Reading the Interface of a Minibinder for a SUF System Protein

The surface this binder covers is mostly helix, bordered by loops, with oily side chains lying among polar and charged ones. It belongs to an FeS assembly SUF system protein from Bacteroidota, and the sequence may be just one domain.

Target: MDENNPNQNTNTVSENYPVTEDRVIDAIRMVYDPELPVNVYDLGLIYEINITPPDEVHIVMTLTTPNCPSALTLPGEVETMVCSLPEVGKCTLEVTFDPPYTMDMMTDAAKLEMGLMY

Starting binder, 64 residues with two helices facing the target: SEEEVEALAREYREALRALSEAASSYSKEAARAGESNDRAFMELVREIIRAIRRDFLERLERLQ

The predicted pose of the binder on its target:
């Protein structure tokens, strides 16, 4: 078990682990809608996570409606959480409404949490 | 008014940008030093975001 070398070459070797989609998703899942008890990822709001090596992330997301409190809050909060990951050097985010959001984009677990069982 | 809402929204975005810069700098320094508990740090960032959001939304509601 290697390494407690603080900031030695072992912590900065070229083979260190770059940003991964799973890590970005973990960060996004910490951001919750201001009105719904569902995180932004399980709500289905994330359309793309584009990783450009070595450490750049571009997120494409949507909103449930353009004129709700989430439109003013979620994009900046998602970007902030992802940019806080130590492996991310640059994070950018864009909001799109194409395709339009539908409730079918929620995960099944989120639909159950919301009580949306048809 | 629209001007007041825009000023409030800009203040909110500036607060998030400041948090983002501080959190990014801290998390990179902690990772370089071998700190392994970044989950606790990310939860702290989340709680700070929630506080900033709550203040913003309460003030926004008063303008409307």
């Amino acid at each position: 078990m290697d390494e407690n070398n603080p900031n030695q070459n072992t912590n900065t070797v070229s083979e260190n682990y770059p940003v991964t989609e799973d890590r970005v998703i973990d960060a996004i899942r910490m951001v919750y809608d201001p009105e719904l008890p569902v995180n932004v990822y399980d709500l289905g709001l994330i359309y793309e996570i584009n990783i450009t090596p070595p450490d750049e992330v571009h997120i494409v997301m949507t909103l449930t409606t353009p004129n709700c409190p989430s439109a003013l809050t979620l994009p900046g909060e998602v970007e902030t959480m992802v940019c806080s990951l130590p492996e991310v050097g640059k994070c950018t985010l864009e909001v799109t409404f194409d395709p339009p959001y539908t409730m079918d984009m929620m995960t099944d677990a989120a639909k159950l949490e919301m009580g949306l069982m048809y | 008014s629209e001007e007041e809402v825009e000023a409030l929204a800009r203040e909110y975005r500036e607060a998030l940008r400041a948090l983002s810069e501080a959190a990014s700098s801290y998390s990179k320094e902690a990772a370089r030093a071998g700190e392994s508990n970044d989950r606790a740090f990310m939860e702290l960032v989340r709680e700070i975001i929630r506080a900033i959001r709550r203040d913003f939304l309460e003030r926004l509601e008063r303008l409307q």

Every structure and binding effect here is computed, not measured. Each design is built on the current lead, initially the starting binder, and compared with it. Residues are the binder's unless assigned to the target.

Problem: Classify the effect of A9->H, F41->H and R53->T on binding: increased, decreased or unchanged?

Solution: Increased, by prediction, so this becomes the current lead. In helix 1, H9 hydrogen-bonds to the backbone of target L72, where alanine had no steady contact. In helix 2, H41 bonds to the backbone of target S84, which phenylalanine only grazed. T53 gives up arginine's contacts with target Y32 and P34, and trades a salt bridge to target E77 for a hydrogen bond. The histidines' polar rings plausibly help, but no change is tested alone.

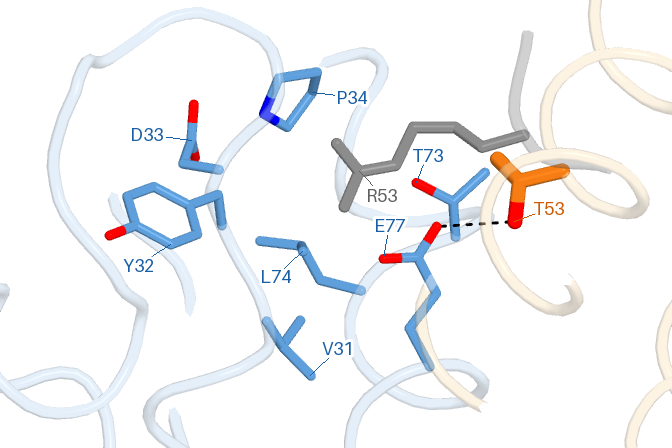
R53->T near target Y32, P34, T73 and E77, with the old side chain gray, the new one orange and target residues blue. The close-ups each come from a single predicted structure, whose polar contacts are dashed; the text follows the consensus of the predictions, so the two can differ.

Problem: L19->D, K28->V and M42->K would impair recognition of the target. True?

Solution: True; predicted recognition is severely impaired, with no reliable bound arrangement. In the current lead, L19 and K28 of helix 1 touch target T80 and P86 respectively, while M42 of helix 2 lies against target D26, A27, M30 and M81. Putting charges into two hydrophobic contacts may be the cost.

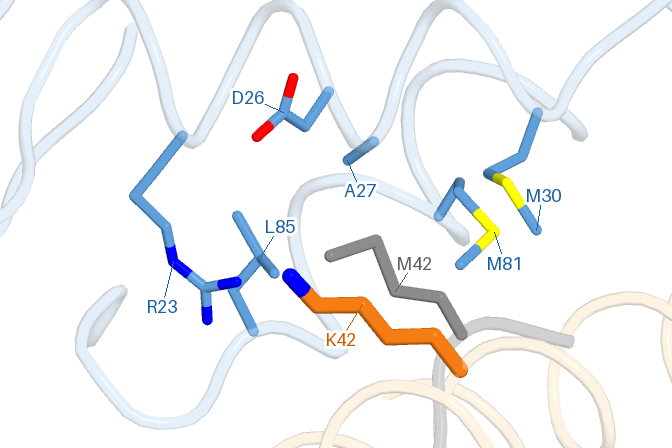
M42->K, laid onto the earlier pose, near target D26, A27, M30 and M81.

Problem: Would dropping the design with L16->M, E43->I, R46->N and F56->L mean missing a better binder?

Solution: No, drop it; predicted binding declines steeply. Positions 43 and 46 in helix 2 still meet target M30. However, M16 in helix 1 keeps target T80 but loses G76, and L56 in helix 2 scarcely reaches target T73, where phenylalanine covered both L72 and T73. Looser packing probably contributes.

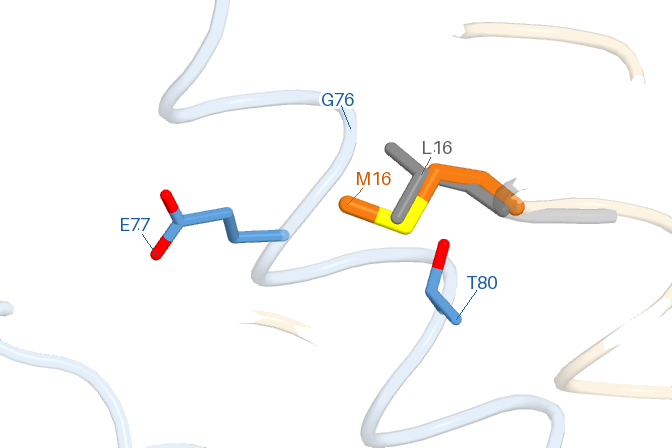
L16->M beside target G76, E77 and T80.

Problem: Do S24->E, R32->I, D38->E and E43->S increase binding, decrease it or leave it unchanged?

Solution: They sharply decrease predicted binding, and the model cannot place the binder with confidence. Previously, S24 and R32 in helix 1 touched target S84 and T12 respectively; in helix 2, D38 paired with target R23 and E43 touched target M30. Glutamate may crowd position 24, though these contacts identify no culprit.

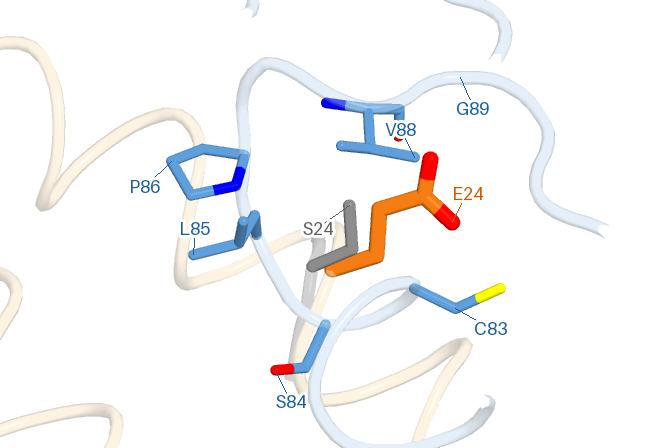
S24->E, laid onto the earlier pose, near target C83, S84 and P86.

Problem: True or false: S20->Y impairs recognition?

Solution: True; modelled recognition is impaired. Tyrosine keeps this helix 1 serine's contacts with target T80 and C83 and adds S84, yet H41 loses its backbone hydrogen bond and R13 leaves target G76. The bulky ring seems to disturb the fit elsewhere.

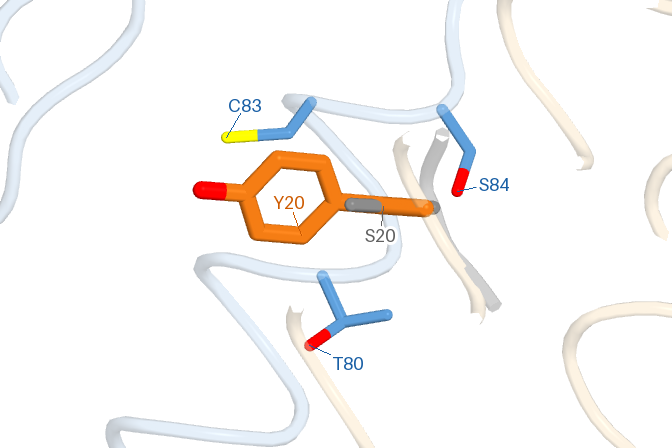
S20->Y beside target T80, C83 and S84.

Problem: Suppose we set aside L16->Y, S20->D, K28->Q and R46->K. Do we miss a better binder?

Solution: No; expected binding falls heavily, and no dependable complex emerges. L16 and S20 had both rested on target T80, K28 on target P86 and R46 on target M30. A large ring and a charge arriving on neighbouring helical turns may be hard to accommodate.

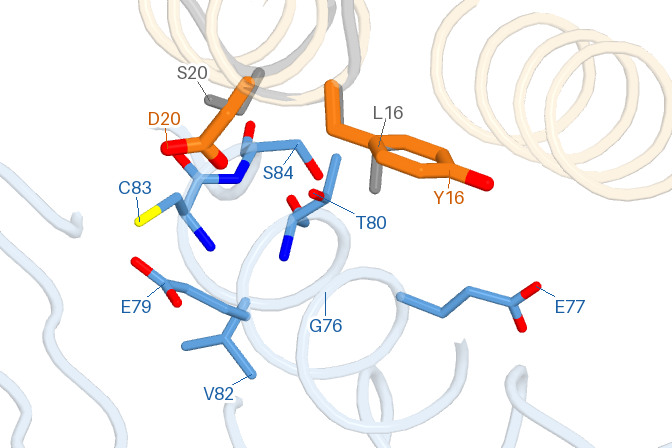
L16->Y and S20->D, laid onto the earlier pose, near target G76, T80 and C83.

Problem: How would you classify binding after R13->S, L16->Y and F56->Y?

Solution: Greatly decreased, in the prediction. Serine at 13 in helix 1 loses arginine's contact with target G76 and its salt bridge to target E79. Y16 only brushes the surface leucine packed against, and Y56 keeps target T73 but loses L72. Any of these losses could matter.

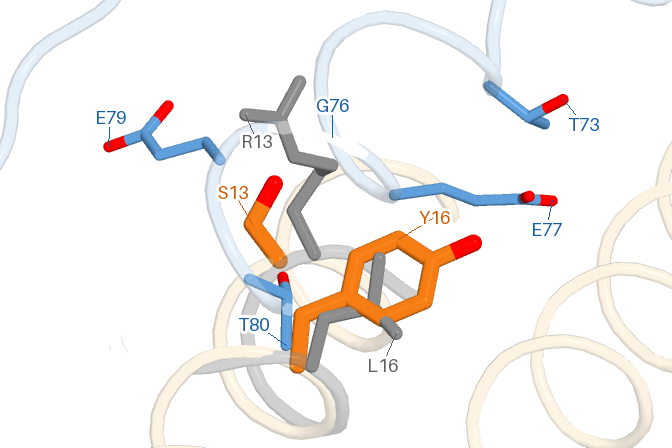
L16->Y and R13->S near target G76, E79 and T80.

Problem: The claim is that L16->F, R32->Y and F56->Y impair recognition. Does it hold?

Solution: It does; computed recognition is much poorer. F16 adds target E77 to leucine's contacts, but Y32 loses target T12, Y56 again misses target L72, and H9's backbone bond disappears. Evidently an extra contact at one position need not improve the whole.

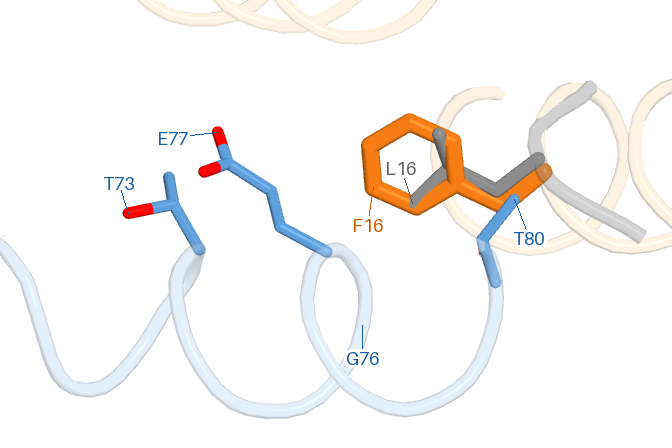
L16->F beside target G76, E77 and T80.

Problem: If F56->H leaves the panel, does a better binder go with it?

Solution: No; predicted binding declines. Histidine loses target L72 and hardly meets T73, while H9's backbone bond and R13's salt bridge vanish. This single change suggests that the patch prefers a full, nonpolar ring, consistent with leucine and tyrosine also losing target L72.

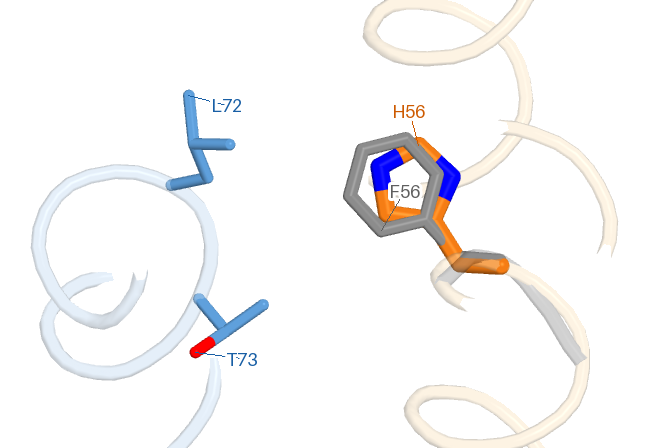
F56->H beside target L72 and T73.

Problem: With S24->T, E43->D and L57->M, is binding increased, decreased or unchanged?

Solution: Essentially unchanged in the model, so the current lead stays. T24 exchanges packing on target S84 for a hydrogen bond to the backbone of target C83. The shorter D43 almost loses target M30, and M57 in helix 2 touches target T73 as leucine did. Gains and losses may cancel.

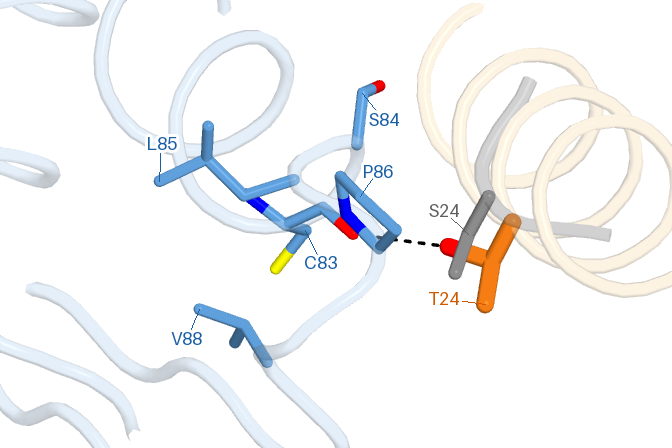
S24->T near target C83 and S84.

Problem: S20->A would impair recognition. True?

Solution: Not true; predicted recognition stays steady, and the current lead stands. Alanine meets target T80 and C83 just as serine does. Taken with tyrosine, this suggests that small size matters more here than a hydroxyl.

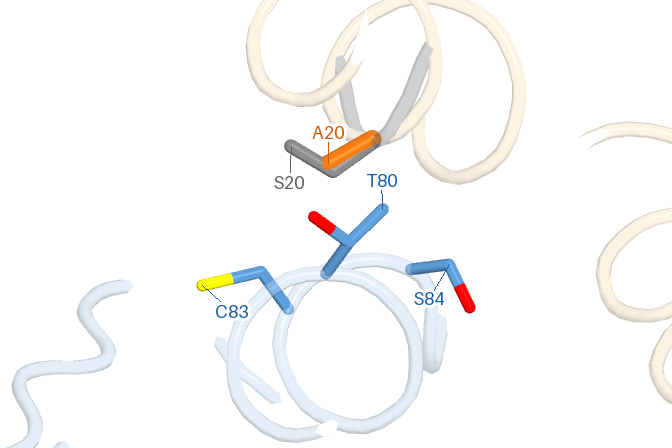
S20->A beside target T80 and C83.

Problem: Would discarding L16->R, M42->L, R46->F and I49->K cost us a better binder?

Solution: No; computed binding drops drastically, leaving no trustworthy placement. L16 and helix 2's I49 had flanked target T80, while M42 and R46 shared target M30. Burying new positive charges at 16 and 49 could be costly, although the other changes may contribute.

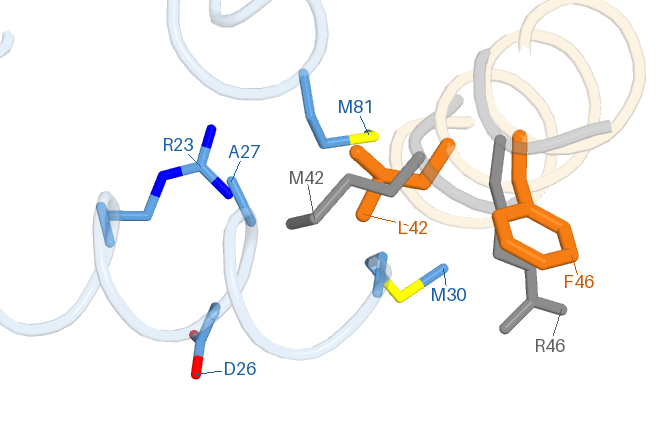
M42->L and R46->F, laid onto the earlier pose, near target A27, M30 and M81.

Problem: Classify the effect on binding of L16->I, K28->I, E43->A and R46->I.

Solution: Strongly decreased, by prediction, and the binder's position is uncertain. The original residues touched target G76, T80, P86 and M30. All the replacements are hydrophobic, so oiliness alone appears insufficient; isoleucine's branching near the backbone may fit poorly.

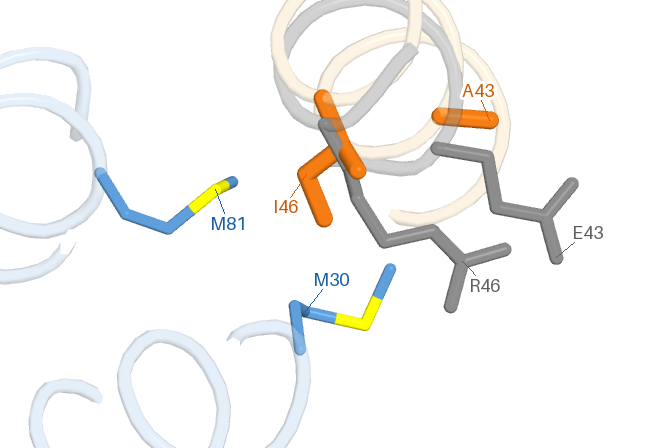
R46->I and E43->A, laid onto the earlier pose, near target M30 and M81.

Problem: Is it true that E43->M impairs recognition?

Solution: No; expected recognition holds level, and the current lead remains. Methionine rests against target M30 as glutamate did, so the negative charge seems dispensable.

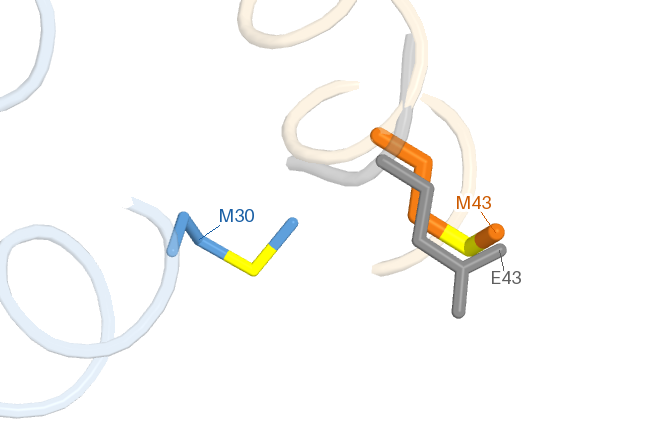
E43->M beside target M30.

Problem: Would leaving out S36->F mean missing a better binder?

Solution: Yes, keep it; it is predicted to bind better and becomes the current lead. Serine, in the loop between the helices, had no steady partner. Phenylalanine settles against target P86, and aromatic rings pair well with proline. Hydrogen bonds also form from S27 and H41 to target S84 and from K28 to target V88, although L16 slips off target T80. The ring may steady this end of the interface.

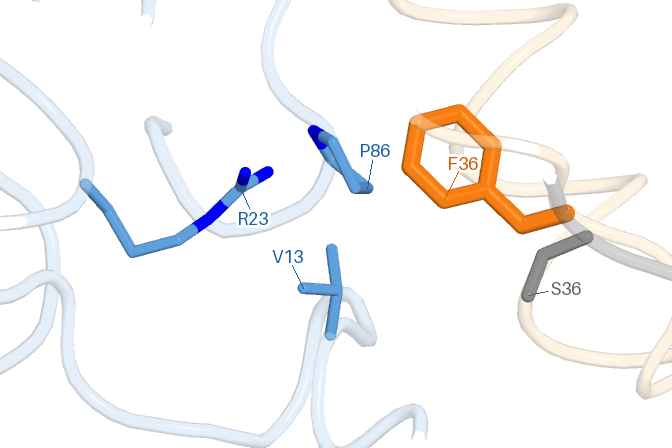
S36->F near target V13, R23 and P86.

Problem: Does E43->R raise binding, lower it or leave it alone?

Solution: Predicted binding is about unchanged, so the change is not kept. Arginine makes only glancing contact with target M30, where glutamate packed. Tolerating a reversed charge suggests that this position contributes little.

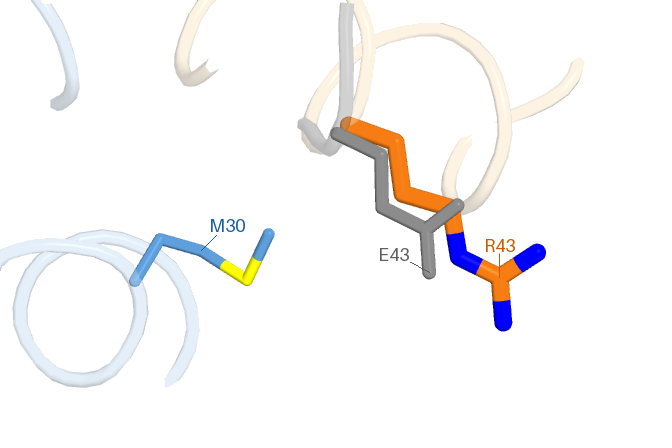
E43->R beside target M30.

Problem: H41->S, E43->L and V45->S would impair recognition. Do you agree?

Solution: You should; modelled recognition is impaired. S41 loses histidine's hydrogen bonds to target S84. S45, a turn along helix 2, barely reaches target M81 and S84, which valine packed against. L43 retains target M30, so the two short serines are the likelier cause.

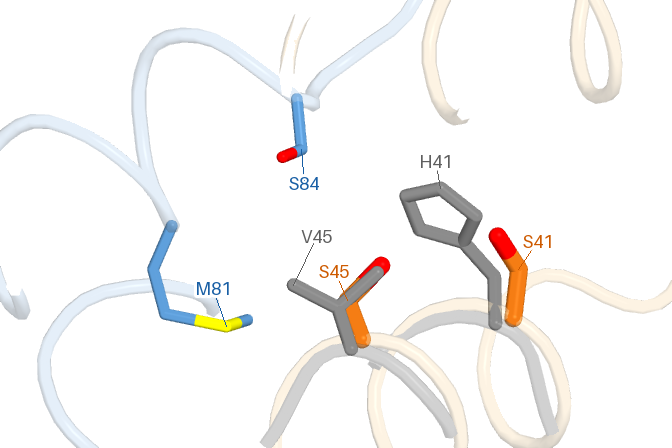
V45->S and H41->S beside target M81 and S84.

Problem: If we drop D38->A, R46->Q, T53->R and L57->F, do we miss a better binder?

Solution: Yes, keep it; predicted binding improves, making this the current lead. A38 surrenders the salt bridge to target R23. Q46 still packs on target M30 and adds a hydrogen bond to its backbone. Replacing threonine with R53 restores the salt bridge to target E77, the backbone bond to target Y32 and contact with target P34. F57 extends leucine's reach from target T73 to P34 and P69. These gains plausibly outweigh the lost bridge, but the credit cannot be divided.

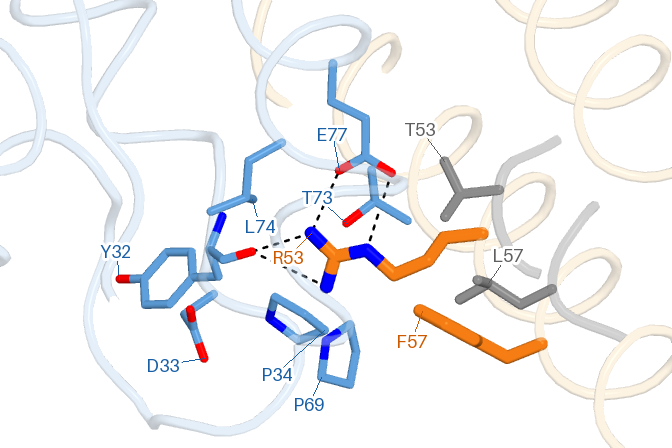
T53->R and L57->F near target Y32, P34, P69, T73 and E77.

This design is the overall best, with a confidently modelled interface and far better predicted binding than the start. It carries A9->H, S36->F, D38->A, F41->H, R46->Q and L57->F, with position 53 back at arginine.

Final binder: SEEEVEALHREYREALRALSEAASSYSKEAARAGEFNARAHMELVQEIIRAIRRDFFERLERLQ

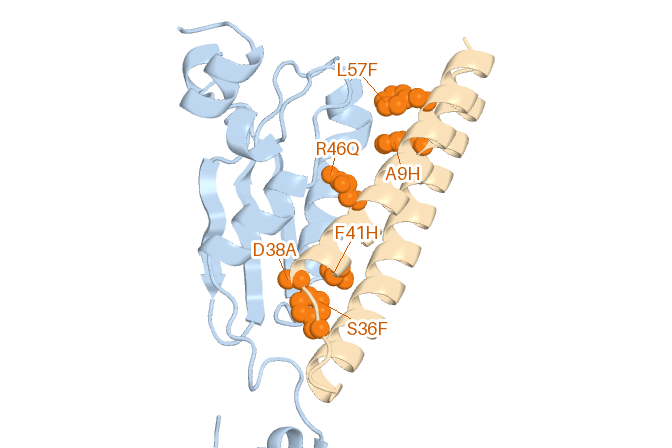
The final complex, target pale blue and binder pale orange, with side chains that differ from the start as orange spheres.

What does this target want? The predictions favor a hydrophobic middle: L16 and L19 along target G76, E77 and T80, and M42, V45 and I49 over target M81. They favor aromatic rings at both ends, with F36 on target P86, F56 on target L72 and T73, and F57 by target P34 and P69. Single changes support F36 and F56; the case for the others rests on contacts and grouped changes.

Around that packing, the favored design uses polar side chains that reach the target's backbone: H9 to L72, Y12 to T73, S27 and H41 to S84, K28 to V88, Q46 to M30 and R53 to Y32, with R53 also pairing with target E77.

The predictions favor keeping position 20 small and leave position 43 fairly free. They argue against bulk at 20 and a polar ring at 56 and, less directly, against replacing L16, shrinking 41 and 45 to serine, or putting charges into the hydrophobic middle.